How can a binder grip a surface where greasy side chains, charges of both signs and backbone groups in need of hydrogen bonds all lie close together? That is the problem posed by a site, made mostly of loops, on an archaeal MoaD/ThiS family protein. The binder is a 123-residue nanobody (VHH). Nothing here is measured: every structure and outcome comes from computational prediction.

The target sequence is: MEIRFSGRDHEETVEFEGNITVREALLKAKIQPSTVIVSLDENIIPHSAIIKSNLELKVTTVSSGG

The starting nanobody is: DVQLVESGGGLVQPGGSLRLSCAASGFTSSLRAMGWFRQAPGKEREFIGGIALRADVEYYAVSVKGRFTISRDNSKNTLYLQMNSLRPEDTAVYYCAATSRKGRVVNDNYDYWGQGTLVTVSS

Predicted complex (target, then binder):
């Protein structure tokens, strides 16, 4: 099974078996979870969300402002 | 509109299990997510877990992770909450909620709410 992360600053695909959290998937994709928010169908989901199937997630980099 | 009816609440001993049901009716095809919330006396309403209806994604609050499981029956528009290893601090009114809006799914950004069902964990 795989998760595709896509966004302005990211284009990554990770493979997994069974269940995986968004946080674990981000770490597999070498994306630091603290630097991004993740959306499914334009709804922001928590990094603790559990994914059980193939999925495409939008990743948005969180800037410190300025 | 959408109507939500919870059932399954009651009194249970510590360490016990309980299964809550939430039946959804009405214009359910517009829903994006459903979830469970709870409110203990004197506390703010707490998101405890949810599911994205258009994908196989579920999410849980840290306080219940590993003990509570959300599932649904796609043919019946019914959401379930299986609660295991119950503790006295799980005592609360449990609410089912659903939303058709875009936004943050773990907050009080839900459009539709059930009446609540009381769960008491006590010996």
């Amino acid at each position: 099974m795989e998760i595709r992360f896509s966004g302005r600053d990211h284009e990554e695909t990770v493979e997994f078996e069974g269940n995986i959290t968004v946080r674990e998937a981000l770490l597999k994709a070498k994306i630091q979870p603290s630097t991004v928010i993740v959306s499914l169908d334009e709804n922001i989901i928590p990094h603790s969300a559990i994914i059980k199937s193939n999925l495409e997630l939008k990743v948005t980099t969180v800037s410190s402002g300025g | 509109d959408v109507q939500l009816v919870e059932s399954g609440g009651g009194l249970v001993q510590p360490g016990g299990s309980l299964r809550l049901s939430c039946a959804a009716s009405g214009f359910t095809s517009s829903l994006r997510a459903m979830g469970w919330f709870r409110q203990a006396p004197g506390k703010e309403r707490e998101f405890i877990g949810g599911i994205a209806l258009r994908a196989d994604v579920e999410y849980y609050a840290v306080s219940v992770k590993g003990r509570f499981t959300i599932s649904r029956d796609n043919s019946k528009n019914t959401l379930y909450l299986q609660m295991n290893s119950l503790r006295p601090e799980d005592t609360a009114v449990y609410y089912c909620a659903a939303t058709s809006r875009k936004g943050r799914v773990v907050n009080d950004n839900y459009d539709y709410w059930g009446q609540g069902t009381l769960v008491t964990v006590s010996s």

Residues are numbered sequentially along each chain, not by an antibody scheme. All mutations are in the binder, and each mutant is built from and compared with the baseline, the best design so far.

Is R104D, which replaces a CDR3 arginine that only grazes target Ile44, predicted to bind more strongly?

Yes, it is predicted to bind far more strongly, and it becomes the baseline. Asp104 settles against target Ile44. A shorter side chain may fit better here, though contact with an isoleucine does not explain why an acid should help.

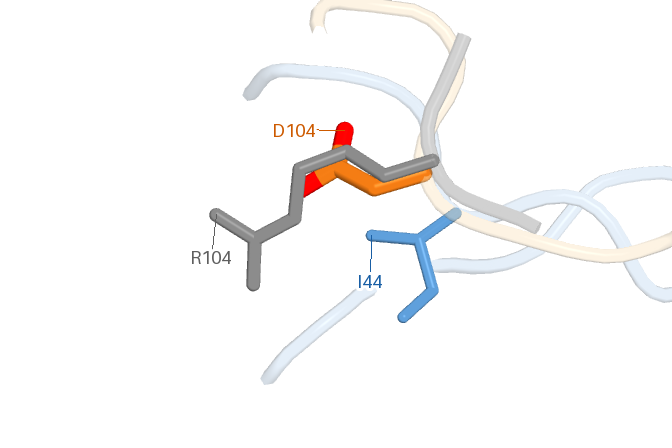
R104D beside target Ile44, with the old side chain in gray, the new one in orange and the target's residues in blue. Here and below, any dashes link polar atoms that lie close in one sampled model; the description keeps to bonds found in a majority of the models.

Does D104V, exchanging that aspartate against target Ile44 for valine, strengthen, weaken or preserve binding?

It weakens binding greatly, by this estimate, so Asp104 stays. The mutant cannot be placed reliably on the target. Valine looks a natural partner for isoleucine, but its branched, nonpolar side chain may suit the binder's loop poorly.

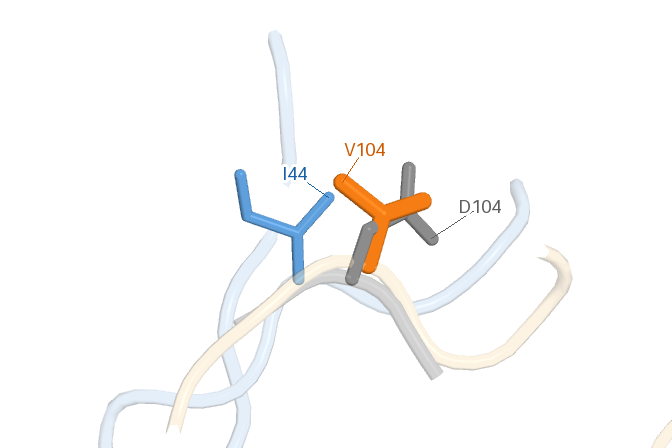
D104V, shown with target Ile44.

Should K102H count as a gain of binding, given that this CDR3 lysine lies against target Glu42 and forms a salt bridge with it?

No, it is predicted to lose binding and is dropped. His102 still touches target Glu42, but the salt bridge is gone. A mostly uncharged histidine may take up room beside the acid without offering much attraction in return.

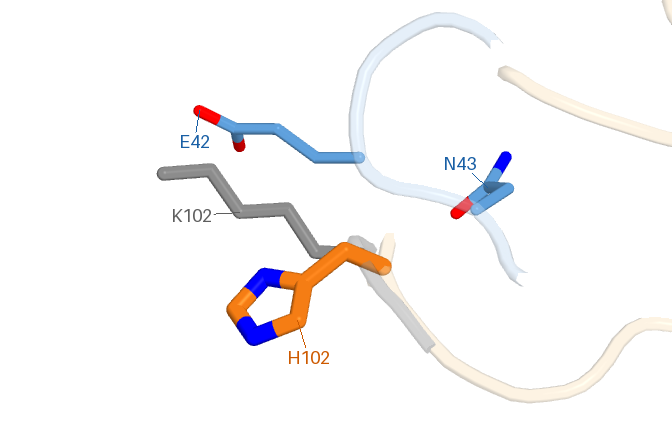
K102H near target Glu42 and Asn43.

In CDR2, Asp56 rests against target Lys52, and their backbones share a hydrogen bond. After D56Y, does the nanobody bind more or less avidly?

Less avidly, the prediction suggests, and the baseline stands. Tyr56 keeps the backbone bond but no longer packs against the lysine, perhaps because its rigid ring cannot lie where the aspartate does.

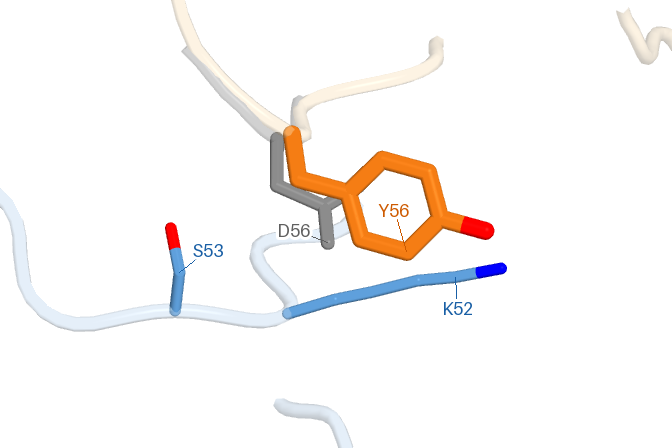
D56Y with target Lys52 and Ser53.

Is D104S, which puts serine where the CDR3 aspartate meets target Ile44, a gain or a loss?

A predicted loss, so the aspartate remains. Ser104 hardly reaches target Ile44. The setback is milder than with valine, which suggests that a small polar residue is a partial substitute, lacking the aspartate's reach or charge.

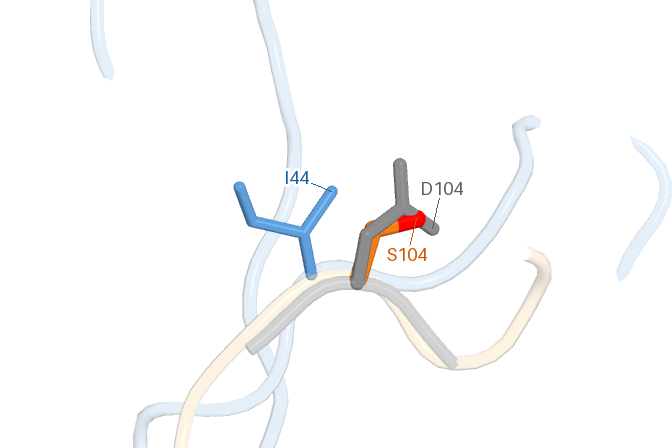
D104S next to target Ile44.

Is A55T, at a CDR2 alanine nestled against target Leu40, predicted to improve on the baseline?

No, it is computed to be a large step backward and is discarded. No dependable bound arrangement emerges. One possibility is that threonine's extra bulk and hydroxyl fit badly where a lone methyl group meets the leucine.

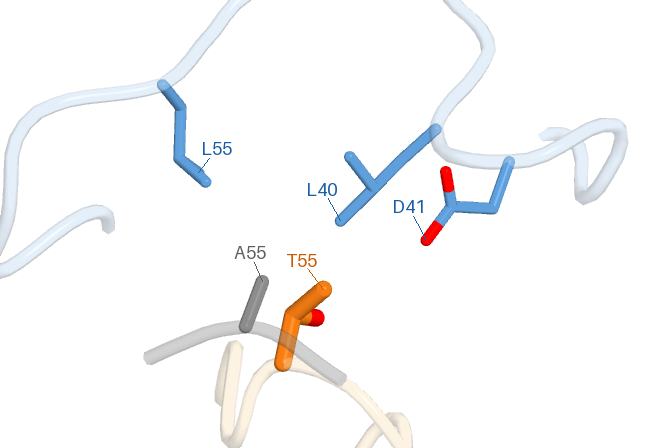
A55T among target Leu40, Asp41 and Leu55.

Binder Asp56 has packing and a backbone bond with target Lys52. Nearby, binder Glu58 pairs with the backbone of target Ile50, touches both target residues and forms a salt bridge to the lysine. Is D56K with E58Y predicted to bind more strongly?

No, it is predicted to bind far more weakly, and neither mutation is kept. The complex is too uncertain to read contacts from. Removing both acids and adding a positive charge beside the target's lysine is plausibly unfavorable, but the two effects cannot be separated.

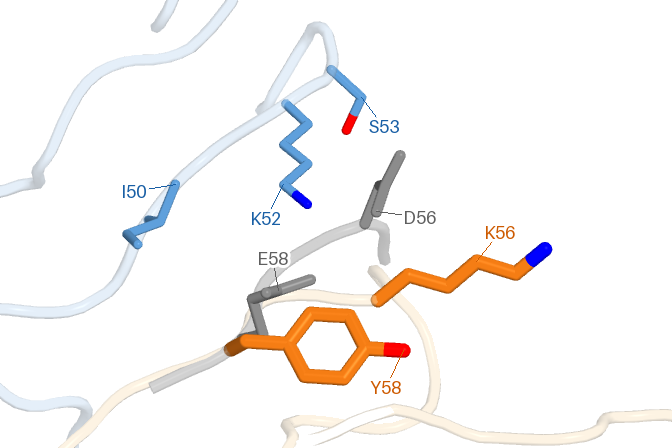
D56K and E58Y with target Ile50, Lys52 and Ser53.

Arg32 in CDR1 forms a salt bridge with target Asp41 and hydrogen bonds to its backbone and to target Asn43. Does R32N, together with D56Y at the contact with target Lys52, strengthen, weaken or preserve binding?

It weakens binding sharply, by this estimate, and the baseline holds. The mutant has no trustworthy placement. Since D56Y alone costs less, losing the arginine's reach and charge probably adds to the damage.

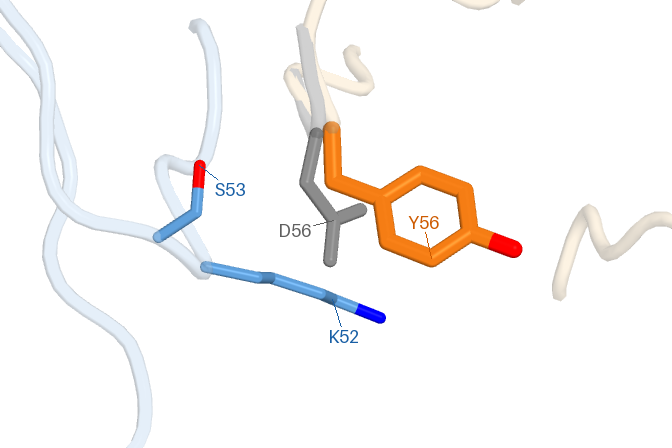
The D56Y mutation of this pair, beside target Lys52 and Ser53.

Should D56L with K102G be considered a gain of binding? It replaces the aspartate lying against target Lys52 and the lysine salt-bridged to target Glu42.

Yes, it gains predicted binding, and both mutations enter the baseline. Leu56 keeps the backbone bond and packs against target Ser53 as well as Lys52, whose long hydrocarbon stem may suit a leucine. Gly102 only brushes target Glu42 and Asn43, while binder Arg32 gives up its salt bridge to target Asp41. This comparison alone cannot assign the credit.

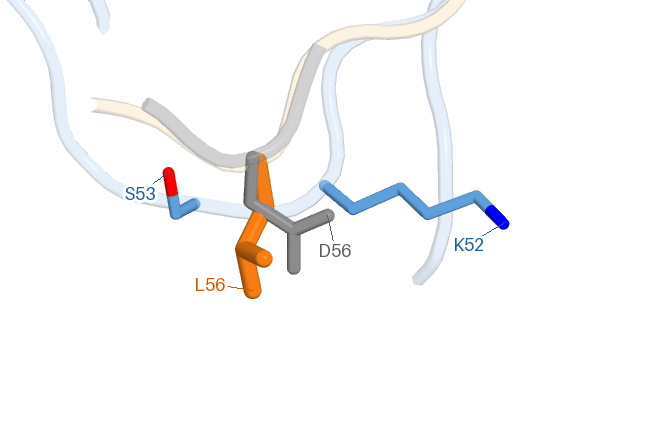
The D56L mutation of this pair, with target Lys52 and Ser53.

After G102K, which returns lysine in place of the glycine skimming target Glu42 and Asn43, does the nanobody bind more or less avidly?

Less avidly, as modelled, so glycine stays. Lys102 recovers its packing and salt bridge with target Glu42. Binder Arg32, however, loses the bridge it makes to that glutamate in the baseline, while gaining a hydrogen bond to target Asn43. The two positive side chains may compete for one acid. With Leu56 present, glycine thus makes a contribution of its own.

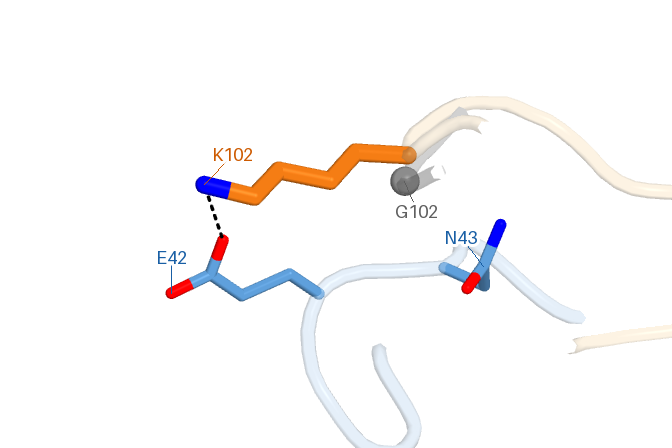
G102K alongside target Glu42 and Asn43.

Is Y59M, at the CDR2 tyrosine that covers target Pro46 and Ala49, a gain or a loss?

A large predicted loss, and the tyrosine is retained. Met59 touches the same residues and also target Ile45, but binder Glu58 loses its packing with target Ile50, as does binder Val105 with target Ile44. The flat ring may brace the wider interface in a way that a flexible chain cannot.

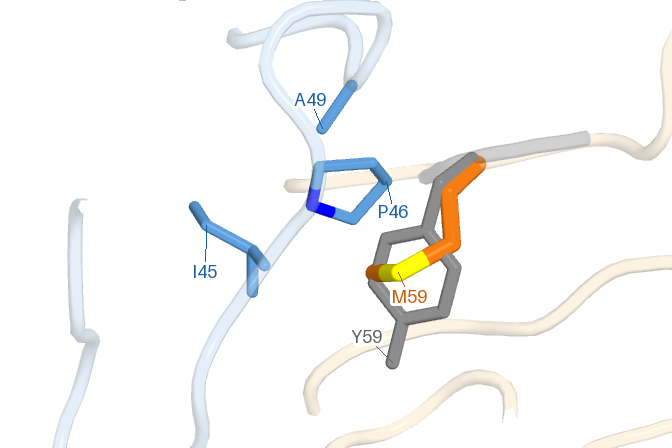
Y59M with target Ile45, Pro46 and Ala49.

In CDR3, Asp104 contacts target Ile44, while Val105 lies across target Asn43, Ile44 and Ile45 and pairs with the Ile44 backbone. Is D104Y with V105L predicted to be an improvement?

No, the prediction is a long step backward, and both are set aside. No credible docking results. Two larger side chains may crowd the backbone pairing, although either mutation could be responsible alone.

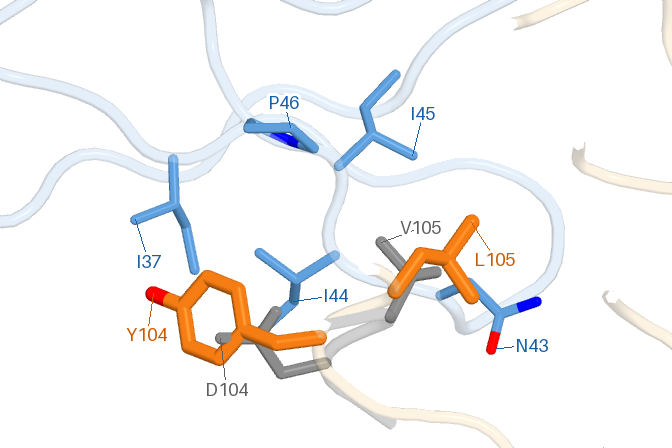
D104Y and V105L near target Ile37 and the stretch from Asn43 to Pro46.

Is V105G, which removes the valine side chain spanning target Asn43, Ile44 and Ile45, predicted to bind more strongly?

No, it is expected to bind much more weakly, so Val105 stays. The binder's position becomes uncertain. Glycine can still make backbone hydrogen bonds, so the likely costs are lost nonpolar packing and a floppier loop.

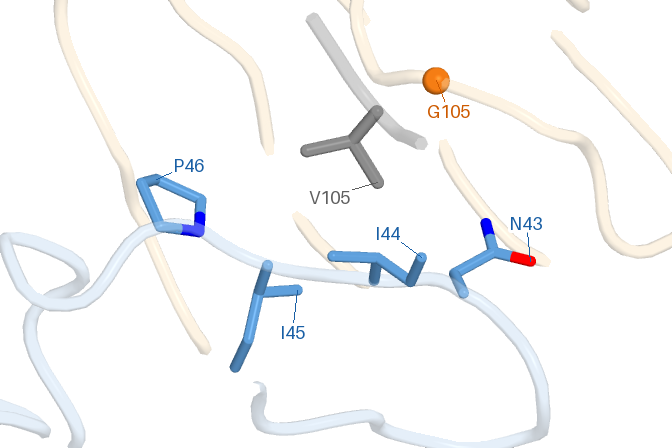
V105G laid onto the baseline's pose, with target Asn43, Ile44, Ile45 and Pro46.

Binder Arg32 now bonds to the backbone of target Asp41 and bridges to target Glu42, and binder Asp104 still meets target Ile44. Does R32Y with D104R strengthen, weaken or preserve binding?

It weakens binding severely, by this estimate, and neither change is adopted. There is no reliable complex to inspect. Tyrosine cannot supply the salt bridge, and Arg104 undoes an earlier gain, so both may contribute.

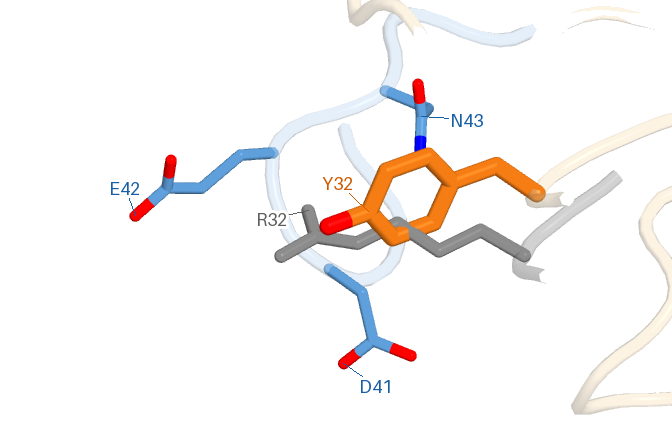
The R32Y mutation of this pair, with target Asp41, Glu42 and Asn43.

Arg54 in CDR2 forms a salt bridge with target Asp41, and the backbone of Gly103 in CDR3 hydrogen bonds to target Glu42, Asn43 and Ile44. Should R54K with G103L count as a gain of binding?

No, it suffers a large predicted loss, leaving the baseline unchanged. How it would sit on the target is unresolved. Lysine keeps the charge but not the reach of arginine, and leucine may crowd the closely paired backbones; neither explanation is tested alone.

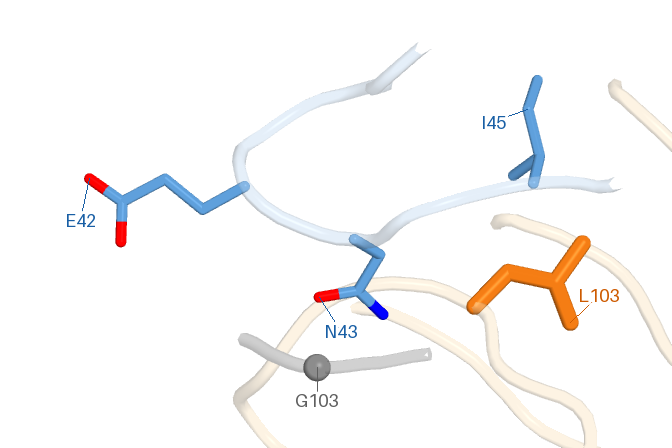
G103L from this pair, laid onto the baseline's pose beside target Glu42, Asn43 and Ile45.

Binder Leu56 lies against target Lys52 and Ser53, and binder Asp104 against target Ile44. After L56E with D104V, is binding more or less avid?

Far less avid, according to the prediction, and the pair is dropped. Glu56 keeps only the backbone bond to target Lys52, forming no salt bridge, while Val104 does pack against target Ile44. Binder Tyr59 picks up target Ser48, but binder Glu58 and Val105 lose their packing with target Ile50 and Ile44, respectively. D104V already fares badly alone, so the glutamate's share is unclear.

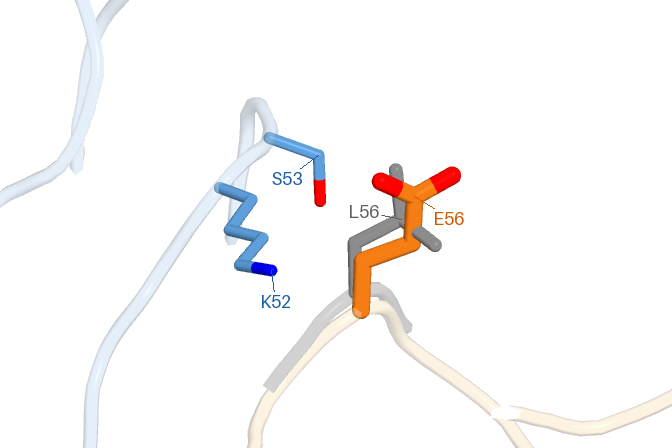
The L56E mutation of this pair, near target Lys52 and Ser53.

Is D104R on its own, restoring the starting arginine where aspartate meets target Ile44, a gain or a loss?

A heavy predicted loss, so Asp104 carries on. The mutant finds no convincing position on the target. The preference for aspartate evidently survives the changes at binder positions 56 and 102, and this reversal could by itself account for the result of pairing it with R32Y.

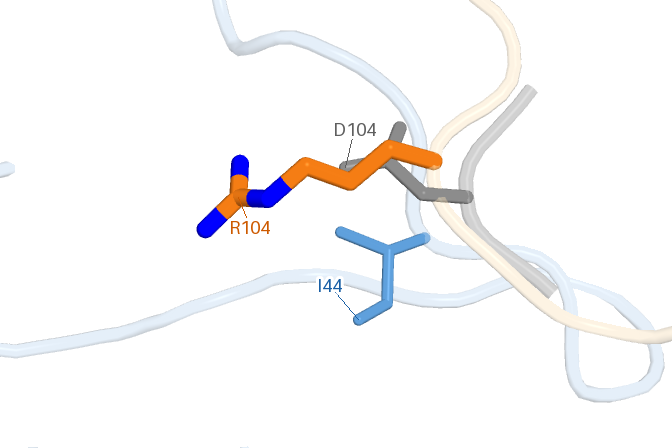
D104R beside target Ile44.

Is A52L, at a CDR2 alanine that scarcely reaches target Leu40, predicted to improve on the baseline?

Yes, it is a predicted improvement and joins the baseline. Binder Leu52 packs against target Leu40 and Ile45, while binder Val57 loses its contact with that leucine. The longer side chain probably fills space over a hydrophobic patch that alanine leaves poorly covered.

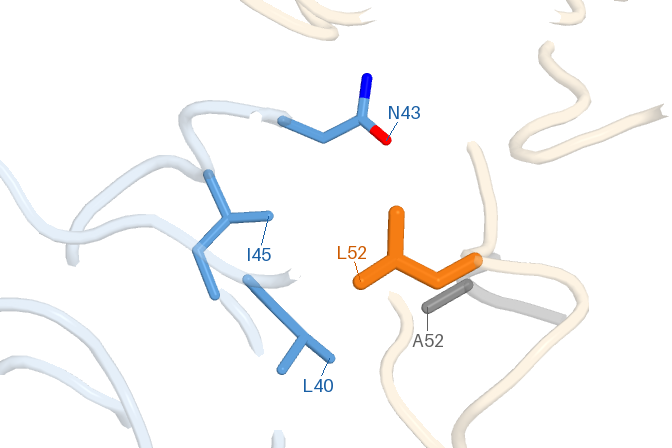
A52L with target Leu40, Asn43 and Ile45.

Is G103T, at the CDR3 glycine whose backbone pairs with those of target Glu42 and Ile44, predicted to bind more strongly?

No, predicted binding is comparable, and glycine stays. Thr103 keeps the pairing and adds a hydrogen bond from its backbone to target Asn43. That asparagine gains packing from binder Arg32 and loses it from binder Val105, so the changes may cancel. Glycine is apparently not essential here.

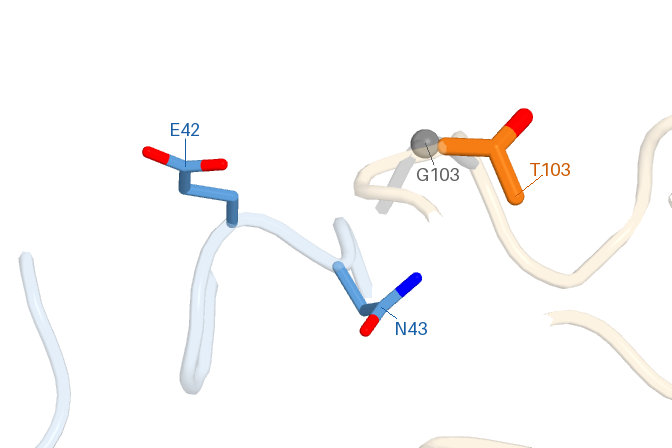
G103T next to target Glu42 and Asn43.

Which design comes out best overall?

It is the one carrying A52L, D56L, K102G and R104D, which is predicted to bind far better than the starting nanobody.

Its sequence is: DVQLVESGGGLVQPGGSLRLSCAASGFTSSLRAMGWFRQAPGKEREFIGGILLRALVEYYAVSVKGRFTISRDNSKNTLYLQMNSLRPEDTAVYYCAATSRGGDVVNDNYDYWGQGTLVTVSS

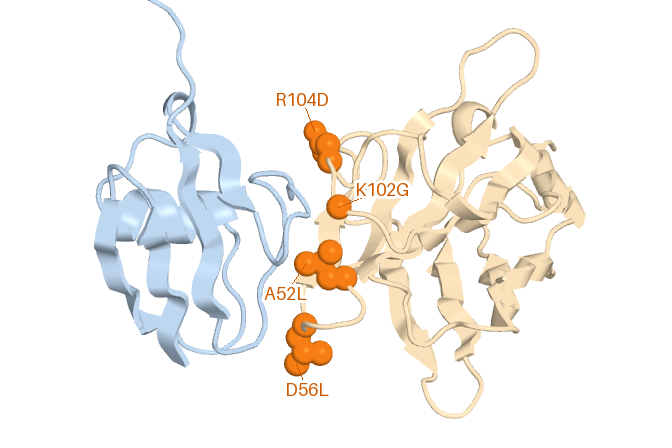
The whole final complex, with the target in pale blue, the binder in pale orange and the side chains that differ from the start as orange spheres.

What, then, does this target want from a binder?

The predictions favor backbone pairing along two stretches: binder positions 103 and 105 with target Glu42 and Ile44, and binder positions 56 and 58 with target Lys52 and Ile50. Around these bonds they favor well-fitted packing, with binder Leu52 over target Leu40 and Ile45, the ring of binder Tyr59 on target Pro46 and Ala49, and binder Val105 across target Asn43 to Ile45. Leucine at binder position 56 belongs to the best design, though its separate benefit is not established.

Charge is favored in particular places. The best design pairs binder Arg32 with target Glu42 and binder Glu58 with target Lys52, although neither is mutated alone. Binder position 104 shows the best-supported preference, for aspartate over serine and especially over valine or arginine. With Leu56 present, glycine is preferred to lysine at 102, and position 103 accepts glycine or threonine.

The predictions argue against threonine at binder position 55, tyrosine at 56, methionine at 59, histidine at 102 and glycine at 105. They also caution against judging a mutation by its own contacts, since a new salt bridge or extra packing can come at the expense of interactions elsewhere.